# Substitutions in a nanobody against a Riemerella sorting-domain protein

The target was the Por secretion system C-terminal sorting domain-containing protein of Riemerella columbipharyngis, possibly a single domain of it.

Target sequence: MGQHIPSKSAVLLNNDPPVLMAYPNPAKDIIMLKANDPSIKIKNISFYSIIGVKAMELTVNQTYVEARLDRLQPGKYLVRYTLSDNTQSVKQIIKQ

Starting nanobody, numbered sequentially along the chain: EVQLVESGGGLVQAGGSLRLSCVASGITISNLAMAWYRQPPGNERDWVATIAESSIYYADSVKGRFTVSRDNAKNTLYLQMNSLEPEDTATYYCWDFNNDIWGQGTLVTVSS

All structures and effects on binding were computed rather than measured, and may be mistaken.

## 1. D100P

The predicted change in binding for D100P was essentially nil. D100, in the binder's CDR3, had only grazed target R80, so removing its carboxylate probably cost little, although the proline could not be placed reliably. The starting nanobody remained the parent sequence, the best design so far and the basis for the next.

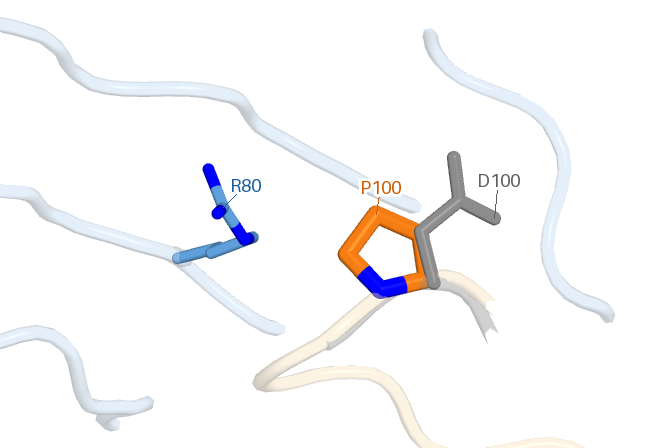
D100P near target R80, with the old side chain in gray, the new one in orange and the target in blue. These views use one predicted model apiece and draw its polar contacts as dashes; the text counts only contacts that most of the models share.

## 2. S55L+Y57W

S55L+Y57W pushed predicted binding downward and was set aside. In the binder's CDR2, S55 had brushed target Q92, while Y57 lay against target I50 and K76 and hydrogen-bonded to K76 and Q92. Both replacements were bulkier and lacked a hydroxyl, which may have disturbed this partly polar patch. No dependable pose emerged to separate their effects.

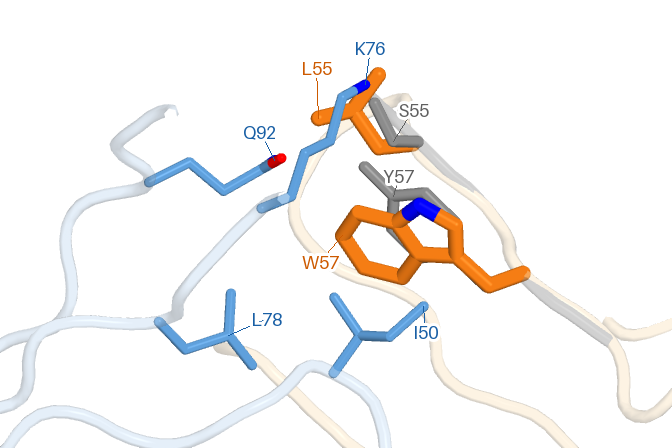
S55L+Y57W overlaid on the parent's pose, with target I50, K76, L78 and Q92.

## 3. A52V

A52V was classed as affinity-enhancing in the prediction. The CDR2 alanine had rested on target L78; valine kept that contact and also reached target Q92. Its two extra methyl groups plausibly filled spare room beside the leucine. This design became the parent sequence.

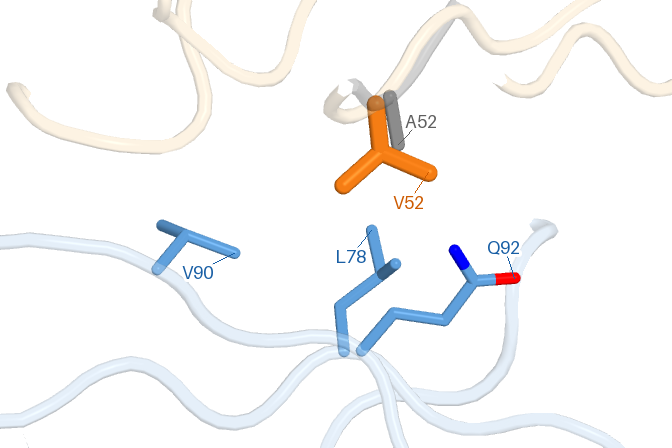
A52V with target L78, V90 and Q92.

## 4. V52Y+F97T

The modelled interaction of V52Y+F97T lost much of the parent's strength. Binder V52 had touched target L78 and Q92, and F97, in CDR3, also leaned on L78. The variant's pose was uncertain, but tyrosine may have crowded one site while threonine left the other underfilled. Neither substitution was kept.

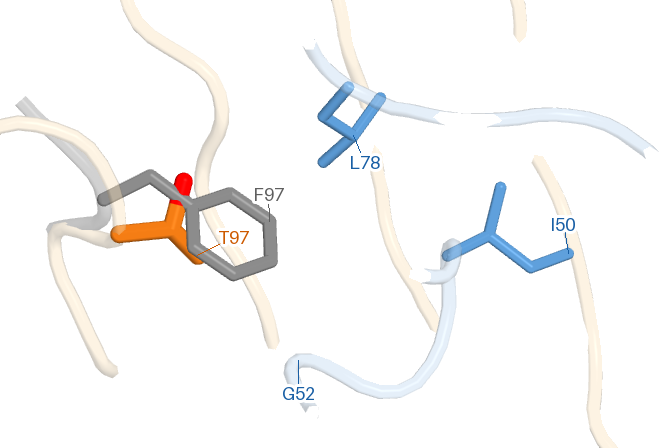
F97T from V52Y+F97T, overlaid on the parent's pose, with target I50, G52 and L78.

## 5. T50M+F97T

Versus the parent sequence, T50M+F97T was predicted to bind far worse, and it was discarded. Binder T50, in CDR2, had hydrogen-bonded to the backbone of target I50, a role for which methionine has no hydroxyl. The ring that met target L78 was again removed, and again no reliable pose resulted. Two large losses now shared F97T, which made it suspect, though it was never tested alone.

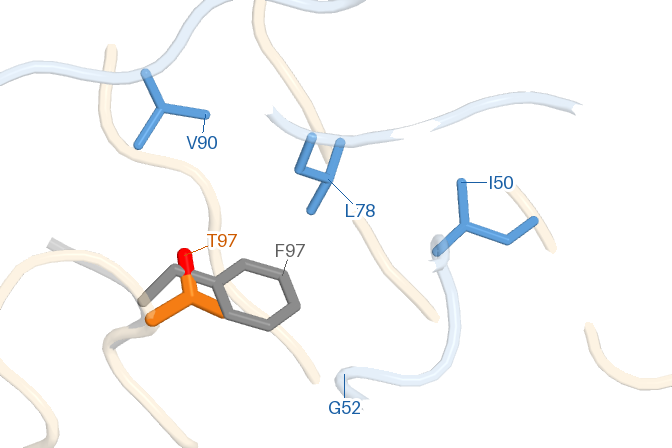
F97T from T50M+F97T, overlaid on the parent's pose, with target I50, G52, L78 and V90.

## 6. E53L

E53L counted as a setback for predicted binding and was dropped. The CDR2 glutamate had made only glancing contact with target V90, K91 and Q92, which hardly explained the loss, and the leucine's placement was uncertain. An acid may simply suit the neighborhood of a lysine and a glutamine better than a hydrocarbon does.

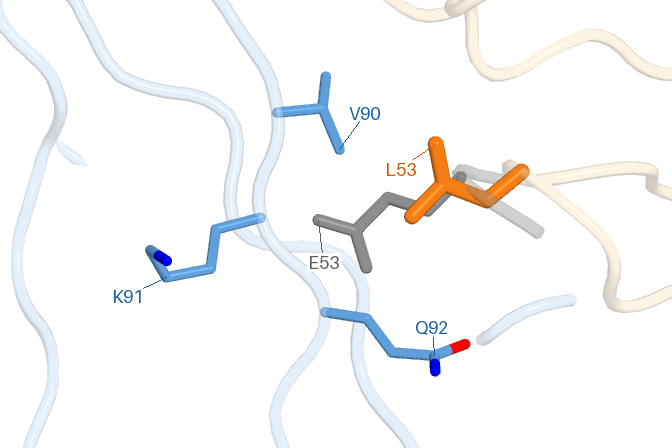
E53L with target V90, K91 and Q92.

## 7. L32N+F97W

The computed change in binding for L32N+F97W was an increase. Binder position 32, in CDR1, had no lasting target contact before or after. Whereas the parent's F97 rested only on target L78, W97 covered Y48, G52 and L78, and its backbone hydrogen-bonded to target R80. Binder N98 gained a hydrogen bond to target S89, while binder W95 lost contact with target G52.

The broad indole probably suited the surface left open by the target's glycine, though a contribution from L32N could not be excluded. Both substitutions entered the parent sequence.

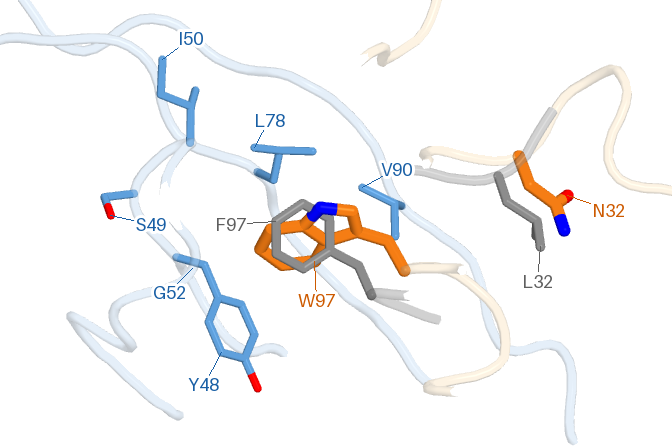
L32N+F97W, with target residues including Y48, G52 and L78.

## 8. E53K+W97F

E53K+W97F drove predicted binding sharply downward. Binder E53 had by now settled against target Q92 and hydrogen-bonded to its backbone; lysine held no persistent contact, and its charge may have been unwelcome near target K91. F97 still touched target G52 and L78 but lost Y48 and the backbone bond to R80. The bond from binder N98 to target S89 also disappeared, while binder Y57 gained one to target K76. Either substitution could have caused the loss, and neither was retained.

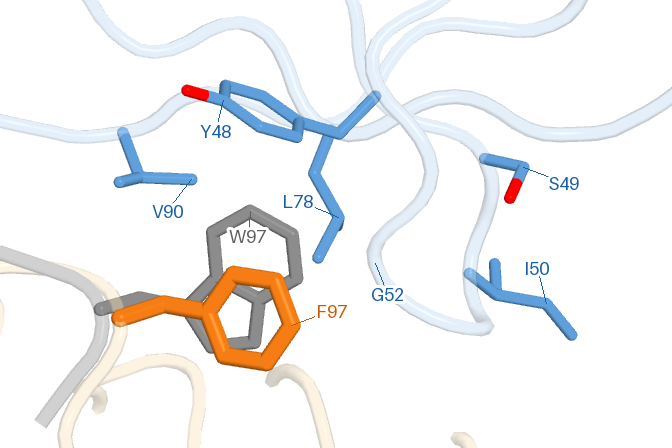
W97F from E53K+W97F, with target residues including Y48, G52 and L78.

## 9. Y57E

Y57E was rated as strongly affinity-lowering in the prediction and was not kept. The binder's tyrosine had lain across target I50, K76 and Q92, with a hydrogen bond to Q92. Glutamate preserved the I50 contact and formed a salt bridge with K76, but gave up the rest. A charge pair, which must compete with water, apparently could not replace a ring that both covered surface and presented a hydroxyl.

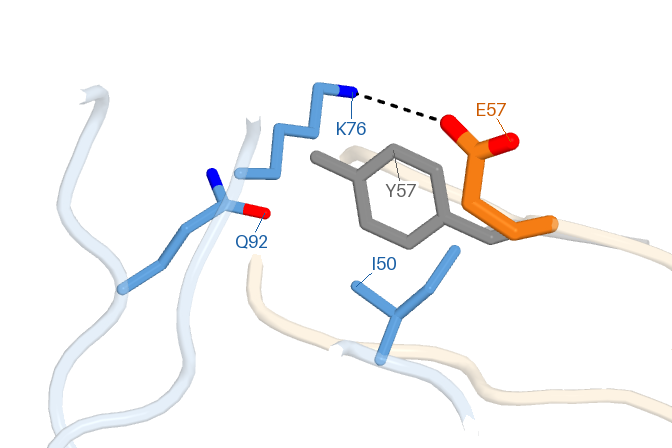
Y57E with target I50, K76 and Q92.

## 10. N31G

The modelled interaction of N31G kept roughly the strength of the parent's. Neither asparagine nor glycine at this CDR1 position engaged the target consistently, so the side chain seemed dispensable for recognition. The parent sequence kept N31.

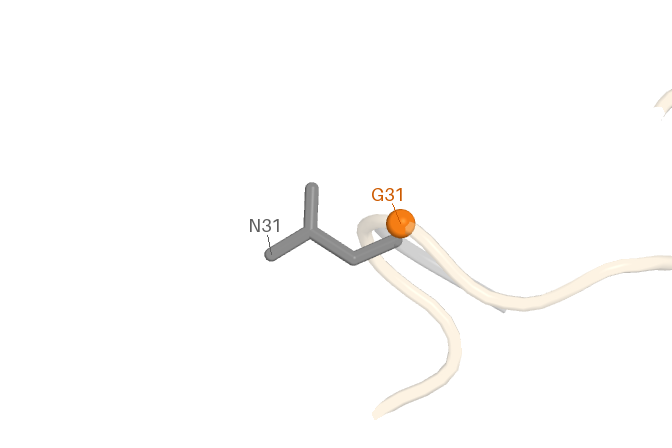
N31G, with no target residue close enough to be drawn.

## 11. N98P+N99T

Compared with the parent sequence, N98P+N99T was expected to bind much worse, and it was abandoned. In CDR3, N98 had hydrogen-bonded to target R80 through its backbone, bonded to target S89 as well, and nestled against S89 and V90. Binder N99 only skimmed R80. Proline lacks a backbone NH and a polar side chain and constrains the loop, making it the likelier cause, but the pose was unresolved and neither substitution was isolated.

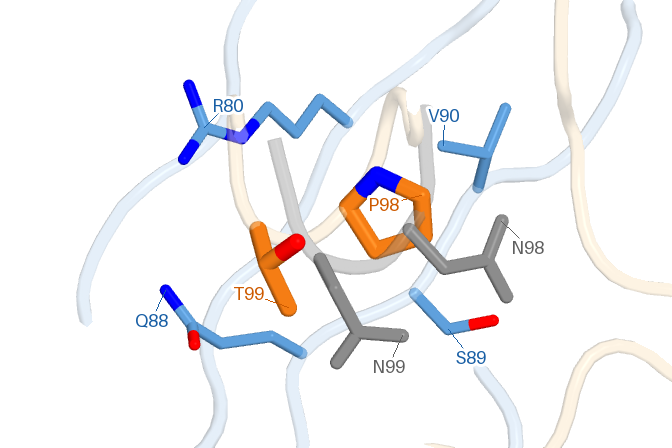
N98P+N99T with target R80, Q88, S89 and V90.

## 12. W97D

W97D amounted to a heavy loss for predicted binding and went no further. The binder's indole had spanned target Y48, G52 and L78, whereas the aspartate variant had no trustworthy pose. A small charged group presumably could not cover this largely nonpolar patch, even with target R80 nearby. Made alone, this substitution showed how much the prediction depended on position 97.

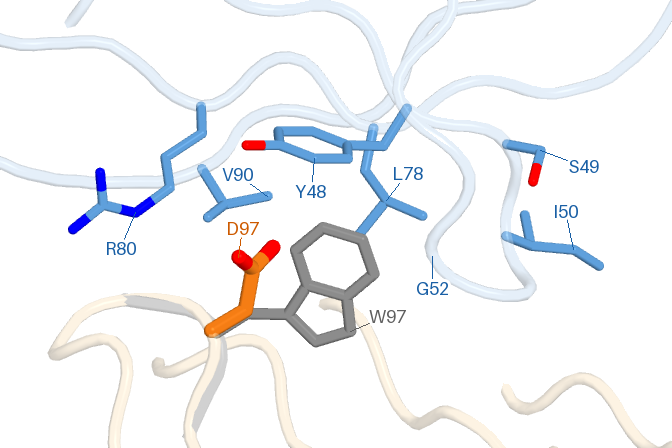
W97D overlaid on the parent's pose, with target residues including Y48, G52, L78 and R80.

## 13. Y57F+N98S

The predicted change in binding for Y57F+N98S was a large decrease. Phenylalanine kept the ring of binder Y57 but lacked the hydroxyl available to bond with target Q92. Serine shortened binder N98, possibly beyond reach of target S89 and V90. With no reliable pose, the loss could not be apportioned, and the parent sequence stood.

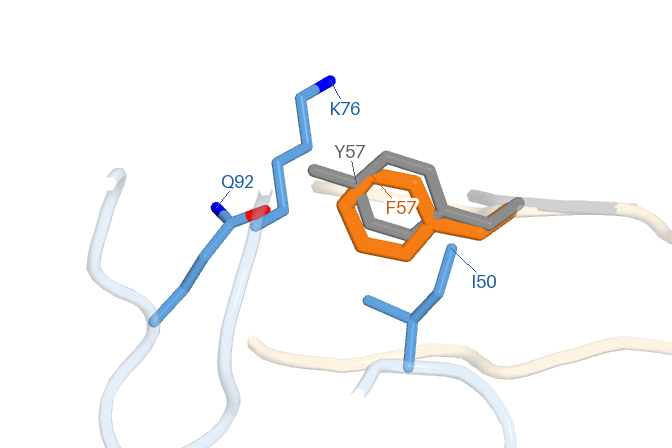
Y57F from Y57F+N98S, with target I50, K76 and Q92.

## 14. S30G+D100E

S30G+D100E moved predicted binding sharply upward. Binder position 30, in CDR1, had no stable target contact as either residue. Binder D100 had merely grazed target R80, but E100 lay against it and formed a salt bridge. One extra methylene seemingly brought the carboxylate within reach, although an indirect effect of G30 remained possible. Both substitutions joined the parent sequence.

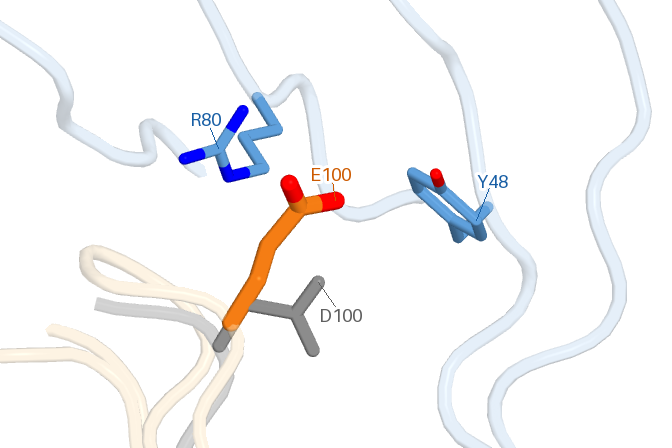
D100E from S30G+D100E, with target Y48 and R80.

## 15. W97F+N98E

W97F+N98E was classed as affinity-lowering in the prediction and was not adopted. This time binder F97 retained the tryptophan's contacts with target Y48, G52, L78 and R80. Binder E98 kept the backbone bond to R80 and the packing on S89 and V90, but lost the hydrogen bond to S89. Elsewhere, binder S55 lost a bond to target Q92 and binder E100 gained one to target Y48. The missing bonds or the smaller ring might each have contributed.

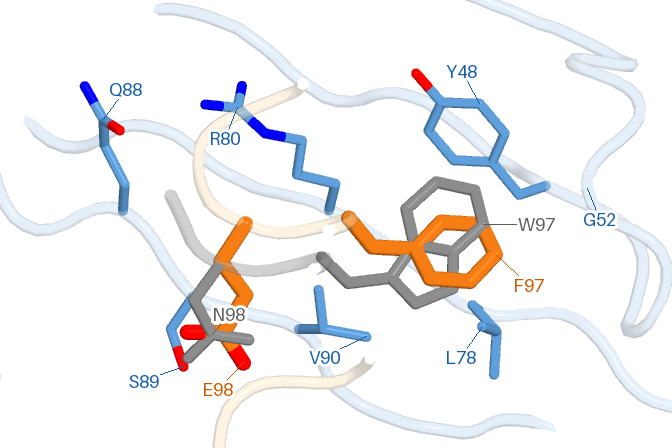
W97F+N98E, with target residues including Y48, L78, R80, S89 and V90.

## 16. Y57D+W97L

The computed interaction of Y57D+W97L lost a great deal of strength against the parent's. Binder D57, like the earlier glutamate, touched target I50 and paired with K76 but let go of Q92. Binder L97 kept the backbone bond to target R80 and rested on Y48, L78, R80 and V90, leaving G52.

Binder V52 and E53 also lost hold of target Q92. New contacts from binder Y37 to target I51, W95 to G52 and E100 to Y48 evidently did not compensate. The resemblance to Y57E implicated position 57 without clearing the leucine, and neither substitution was kept.

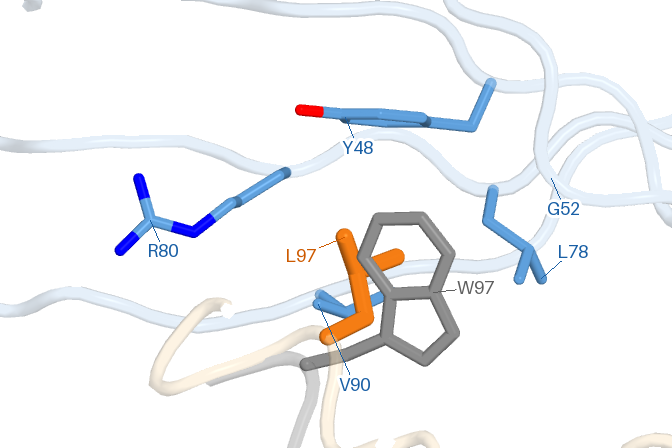
W97L from Y57D+W97L, with target Y48, G52, L78, R80 and V90.

## What the predictions favored

The best design was design 14, carrying S30G+L32N+A52V+F97W+D100E. It had a confidently modelled interface and was predicted to bind far better than the starting nanobody.

Final sequence: EVQLVESGGGLVQAGGSLRLSCVASGITIGNNAMAWYRQPPGNERDWVATIVESSIYYADSVKGRFTVSRDNAKNTLYLQMNSLEPEDTATYYCWDWNNEIWGQGTLVTVSS

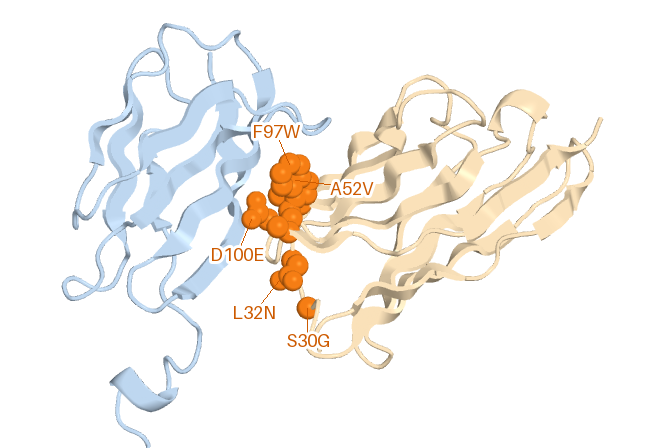
The final complex, with the target in pale blue, the binder in pale orange and the side chains that differ from the start as orange spheres.

In CDR3, the predictions favored a large aromatic at binder position 97, with tryptophan covering target Y48, G52 and L78. They also favored asparagine at 98, bonding to target S89, and an acid at 100 long enough to reach target R80. Much of this evidence came from paired substitutions.

In CDR2, they favored a compact hydrophobe at 52 against target L78, and tyrosine at 57 across target I50, K76 and Q92. Binder E53 and S55 added hydrogen bonds to Q92, and T50 bonded to the backbone of target I50. Framework Y37 and W47 held the target loop at I50 and I51, and binder A33 met target V90, though these three were never varied. Binder positions 30 to 32 made no lasting contact.

The predictions argued against small polar or charged residues at 97, leucine at 53 and, less certainly, lysine at 53 or proline at 98. They also disfavored trading Y57 for an acid: a salt bridge accompanied a predicted gain when it was added to existing contacts, and a loss when it displaced aromatic packing and a hydrogen bond.